# A nanobody against the phosphocarrier protein HPr

The starting design is a 123-residue nanobody that sits mainly on the strands of its target, the phosphocarrier protein HPr from Planctomycetaceae. All structures and binding effects described here are computed predictions, not measurements.

Target sequence: MMEPRHIEMGDLHSCSEEVIVNLEHGLHLVPCSKIAELARSHECEIHIRKLDQVVDAKAVFDLMTLRADQGTHLIIEAEGPFAEQAVQQMRDLFENDFYVDRSRPS

Starting design: EVQLLESGGGEVQPGGSLRLSCAASGFTLSTYATSWYRQAPGKQREWVSTITKDGKTNYAESVKGRFTISRDNAKNTLYLQMSSLRAEDTAVYYCATAARPNPRNPFDWEFYWGQGTLVTVKP

Predicted starting complex, target first:
Amino acid sequence: MMEPRHIEMGDLHSCSEEVIVNLEHGLHLVPCSKIAELARSHECEIHIRKLDQVVDAKAVFDLMTLRADQGTHLIIEAEGPFAEQAVQQMRDLFENDFYVDRSRPS
Amino acid sequence: EVQLLESGGGEVQPGGSLRLSCAASGFTLSTYATSWYRQAPGKQREWVSTITKDGKTNYAESVKGRFTISRDNAKNTLYLQMSSLRAEDTAVYYCATAARPNPRNPFDWEFYWGQGTLVTVKP
């Protein structure tokens, strides 16, 4: 685990990365809630962009307005403390399909 | 300048196969996720398949088991191998990617499309 002081000194950035929605029913309430929960655990500003639409990743209902269907390319944009770590954690969340159990309605 | 050029379309009988190619220039395909989309006459463009920069592949339910997306990094080319073709697969097929053309702007992502290649599955 990295030391807190090292993290703070090295992680004040702007960072962005592409993620893909791979949920059959897209970004409905459950994945949006997971995104917001993760985003709120970070001090940095985090936004998600779909084409020209940009929303605050900390706001569940704003995320719902993206109406991002399966296959949608999204950009995670982070600015501030530990922006790179926030983007990496968002990438991991999307790459694991939000850890959604496919035996449940999504 | 980022450019995407599709090829390999044509006419095919039901049950037949085609391989589409998307030649990329102005960027390295393996640094971004790249997708195939298609648009049938009078319909909205729909997602077909994506390959991520890490090589993970995903497919629309309507093409699973029949289409395979792949990438040849040496040729900077994306492929879509289509098999068991059906009349409803008739469409113009487009490759698409998001990329960052301006390295000085961390949030400068652009979405690029090719001109398309027509696939016709005969009735």

Numbering is sequential along each chain and follows no antibody scheme. In the binder's CDR3, P106 and F107 lie against target S14 and S16, W109 spans target S16, E17, E18 and I75, and F111 meets target H73. In CDR1, the A33 backbone hydrogen-bonds to target E18, and S35 to target H73. CDR2 reaches target E17, I20, N22 and E95, while framework W47 rests on target Q70 and G71.

Each mutant is made from, and compared with, the template, meaning the best binder so far.

## CDR3 and the target's strands

Is binding to the target enhanced by the A98Y mutant?

Prediction: Yes, enhanced. Alanine only grazes target E18 and H73. Tyrosine lies against both, reaches I75 and hydrogen-bonds to the backbone of target L51, so it probably fills spare room while anchoring its hydroxyl. A98Y joins the template.

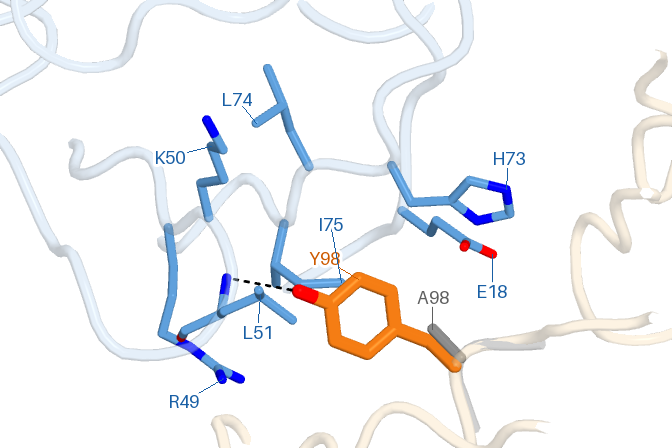
A98Y near target E18, L51, H73 and I75, with the old side chain gray, the new one orange and target residues blue. The close-ups each come from a single predicted structure, whose polar contacts are dashed; some don't hold up in repeat predictions, and the text doesn't count them.

Is the R100E mutant expected to keep, gain or lose binding?

Prediction: Likely to lose binding. Neither side chain touches the target consistently, so contacts do not explain this. An added negative charge may be unwelcome near an acidic target.

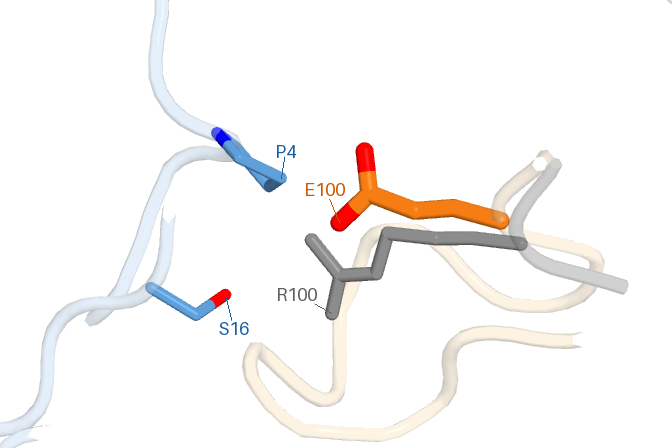
R100E, shown with target P4 and S16.

## Around the three binding loops

Does N58P make the binder bind the target better?

Prediction: No, binding stays about the same. Proline gives up the asparagine's hydrogen bond to target N22 but stays against that residue, suggesting that this CDR2 bond is dispensable. The template keeps N58.

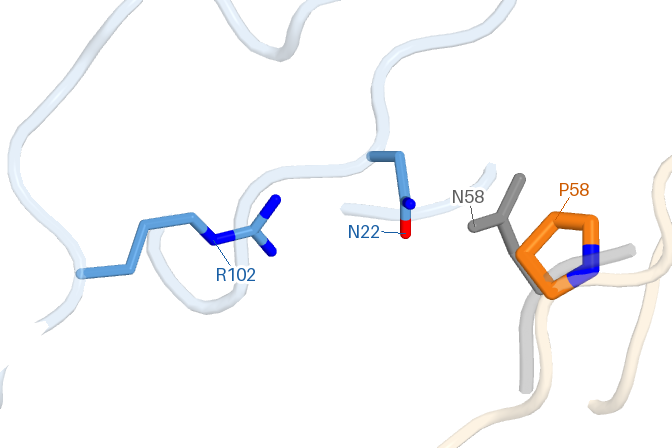
N58P, shown with target N22 and R102.

Does Y32P impair binding to the target?

Prediction: Yes, binding is impaired. Both residues merely brush target E18, so the contacts offer little explanation. Proline may distort CDR1 next to binder A33, whose backbone bonds to that glutamate.

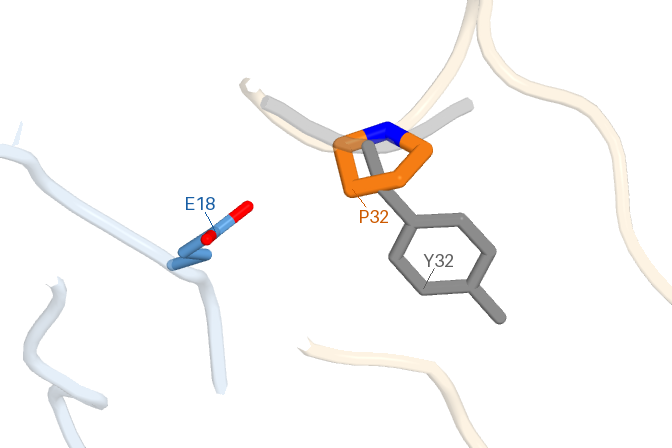
Y32P, shown with target E18.

Suppose Y98L were introduced into the binder. What would happen to its binding?

Prediction: It would probably weaken. Leucine still touches target E18, H73 and I75 but cannot hydrogen-bond to the L51 backbone. A new bond from binder R100 to target S16 appears, while one from binder W109 to target R49 goes. Nonpolar bulk alone seems insufficient here.

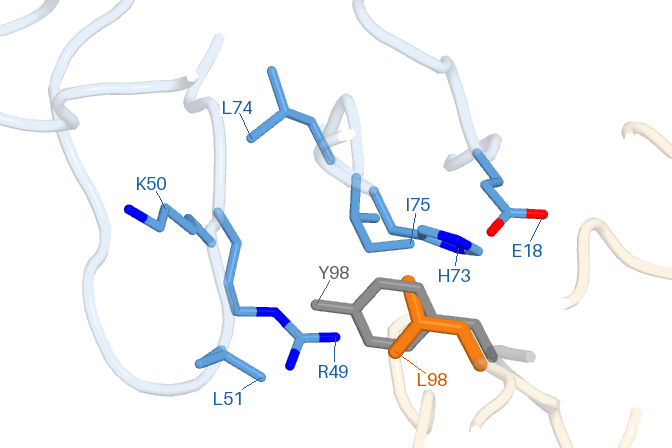
Y98L among target E18, L51, H73 and I75.

## The patch around target H73

Is binding enhanced by the Y98R mutant?

Prediction: No, greatly diminished. Tyrosine has a defined seat, whereas the arginine mutant cannot be placed reliably, leaving its contacts unknown. A long, charged side chain may fit this partly nonpolar site poorly, even with target E18 nearby.

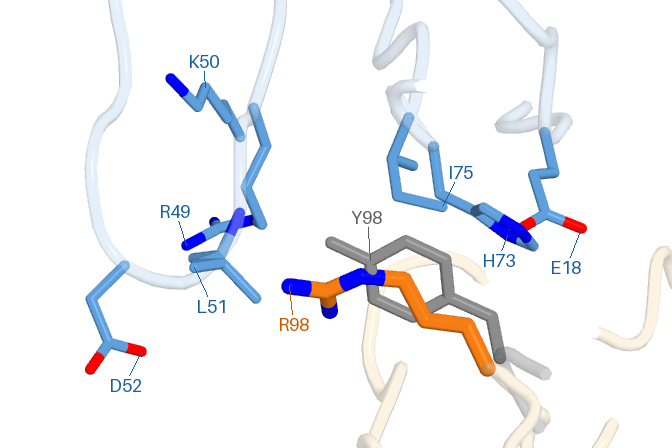
Y98R, shown with target E18, R49, L51, H73 and I75.

Should the S35D mutant keep, gain or lose binding?

Prediction: Likely to lose a great deal. Serine touches target H73 and hydrogen-bonds to it, but no dependable arrangement emerges with aspartate. Burying a larger, charged group there is plausibly costly.

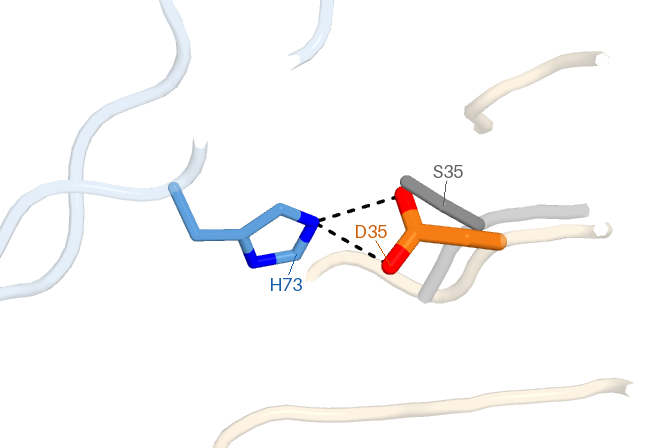
S35D, shown with target H73.

Does F111Q make the binder bind better?

Prediction: No, it binds far worse. Phenylalanine lies against target L51 and H73, while glutamine retains only L51. Binder Y98 also loses touch with target E18, suggesting that the ring helps organize the surrounding interface.

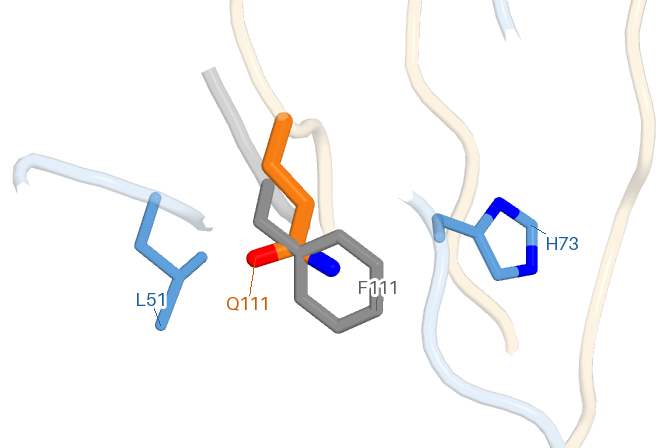
F111Q, shown with target L51 and H73.

## The rim of CDR3 and CDR2

Does R100H impair binding?

Prediction: No; binding is left intact. Like arginine, histidine makes no lasting target contact, although nearby CDR3 contacts shift. Taken with R100E, this suggests that avoiding a negative charge matters more than keeping a positive one. The template retains R100.

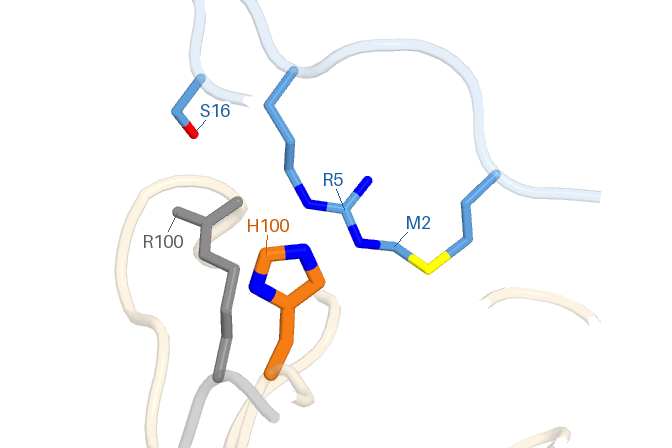
R100H, shown with target M2, R5 and S16.

Suppose D54T were introduced. What would happen to binding?

Prediction: Probably little change at all. Aspartate forms a salt bridge with target R91 but sits near the negative charge of target E95. Threonine only skims E95, so the lost attraction and relieved repulsion may cancel. D54 stays.

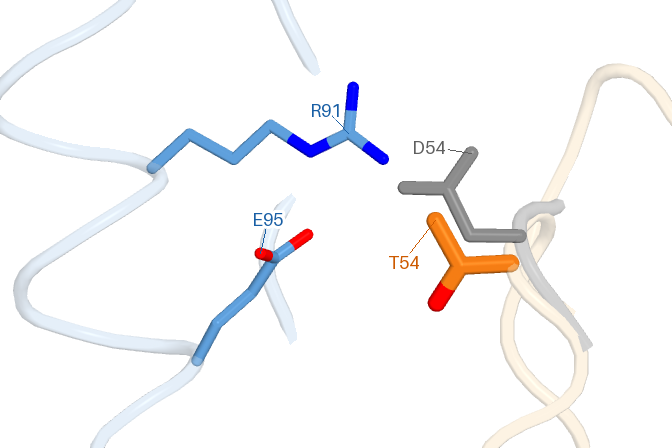
D54T, shown with target R91 and E95.

Is binding enhanced by the N58L mutant?

Prediction: Yes, enhanced. Leucine drops the hydrogen bond to target N22 and keeps leaning on that residue. Proline does the same without benefit, so the gain may come from how leucine's larger nonpolar side chain fits. The template now carries A98Y/N58L.

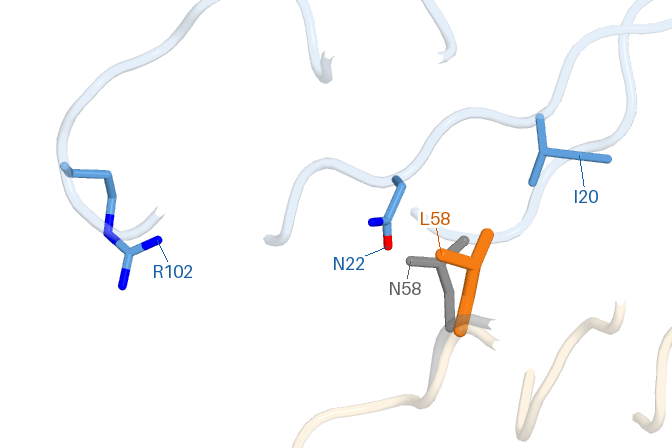
N58L, shown with target I20, N22 and R102.

## CDR3 over target E18, H73 and I75

Is the Y98I mutant expected to keep, gain or lose binding?

Prediction: Likely to lose binding. Isoleucine holds on to target H73 and I75 but loses both the E18 contact and the bond to the L51 backbone. Binder R100 gains a hydrogen bond to target S16, which apparently does not compensate.

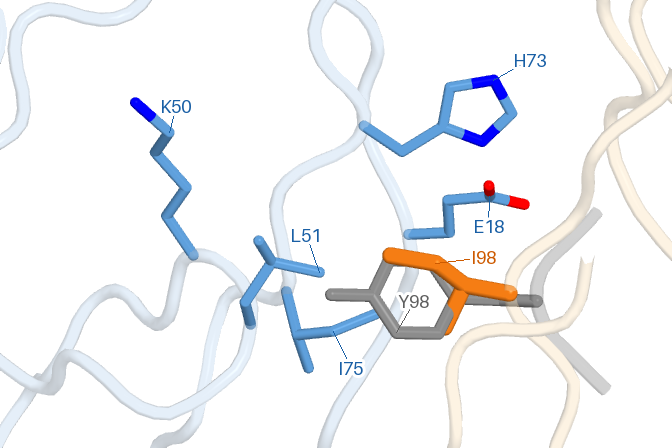
Y98I among target E18, L51, H73 and I75.

Does F111H make the binder bind better?

Prediction: No, it binds worse. Histidine keeps the contact with target L51 but not H73. The penalty is milder than with glutamine, perhaps because a flat ring partly replaces phenylalanine and binder Y98 still reaches target E18.

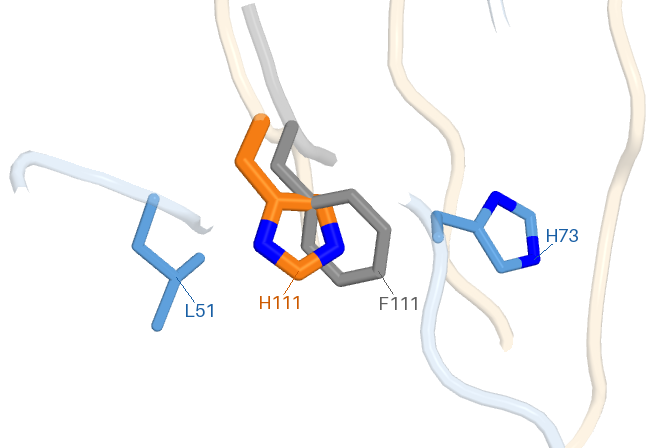
F111H, shown with target L51 and H73.

Does W109F impair binding?

Prediction: Yes, binding is severely impaired. Tryptophan hydrogen-bonds to target S16 and covers E17, E18 and I75. Phenylalanine keeps only I75 of these, adding a backbone bond to target R49, while binder P106 slips off target S14. Both the breadth of the indole ring and its NH probably matter.

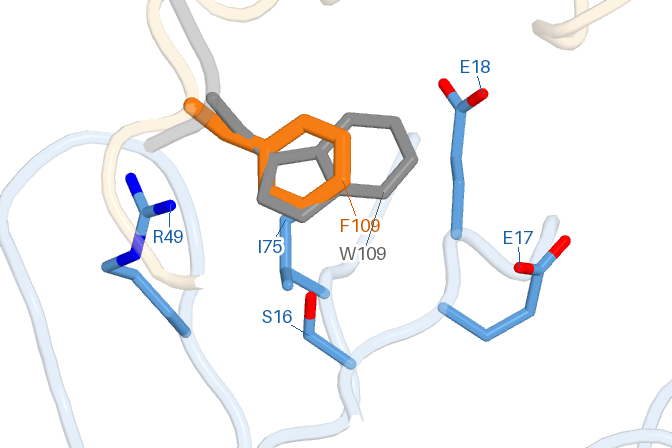
W109F among target S16, E17, E18, R49 and I75.

Suppose F111V were introduced. What would happen to binding?

Prediction: It would probably weaken sharply. Valine touches target L51 but misses H73, and binder Y98 again parts from target E18. Being nonpolar is apparently not enough without phenylalanine's reach.

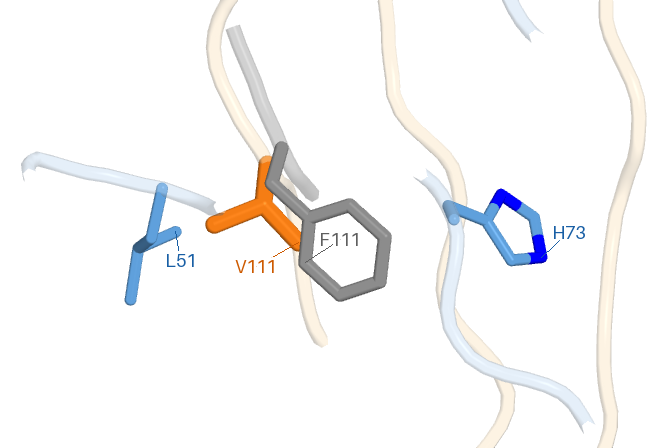
F111V, shown with target L51 and H73.

Is binding enhanced by the Y98S mutant?

Prediction: No, essentially unaltered. Serine gives up tyrosine's packing and its bond to target L51 but hydrogen-bonds to target E18, and binder W109 gains a backbone bond to target R49. These polar contacts may offset the missing ring. The template keeps Y98.

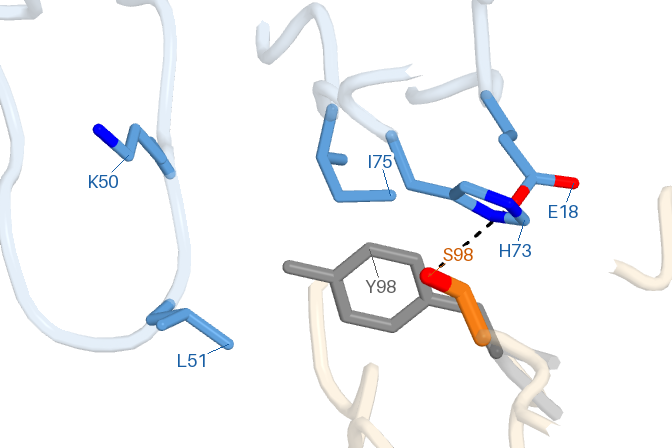
Y98S among target E18, L51, H73 and I75.

With N58L now in the template, is Y98L expected to keep, gain or lose binding?

Prediction: Likely to lose binding, as before. Leucine covers target E18, H73 and I75 without the L51 bond. Binder R100 again bonds to target S16, but binder T50 leaves target I20 and binder D54 loses its salt bridge with target R91. The repeat supports a role for a hydroxyl at position 98.

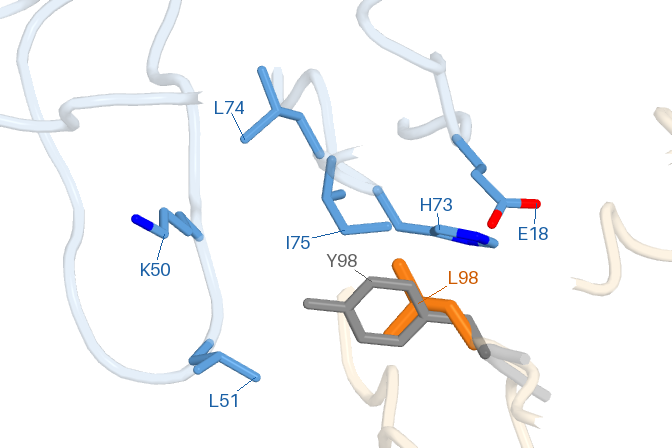
Y98L, shown with target E18, L51, H73, L74 and I75.

## The whole interface

The best design overall is A98Y/N58L. It is predicted to bind better than the starting design, and its interface is modelled with moderate confidence.

Final design: EVQLLESGGGEVQPGGSLRLSCAASGFTLSTYATSWYRQAPGKQREWVSTITKDGKTLYAESVKGRFTISRDNAKNTLYLQMSSLRAEDTAVYYCATYARPNPRNPFDWEFYWGQGTLVTVKP

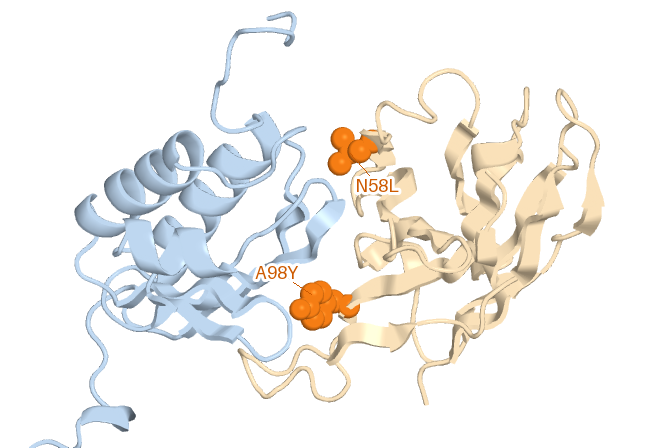
The final complex, with the target pale blue, the binder pale orange and the A98Y/N58L side chains as orange spheres.

What does this target want from a binder?

The predictions favor large aromatic side chains in CDR3, laid across the target's strands: tryptophan at binder position 109, spanning target S16 to E18 and I75, and phenylalanine at 111, bridging target L51 and H73. At binder position 98 they favor a hydroxyl that finds a partner, with tyrosine and serine performing about equally. They also favor keeping serine at binder position 35, against target H73, and placing leucine at 58, against target N22. Binder positions 54 and 100 tolerate threonine and histidine, respectively.

The predictions argue against smaller side chains at binder positions 109 and 111, aliphatic residues or arginine at 98, aspartate at 35, glutamate at 100 and proline at 32.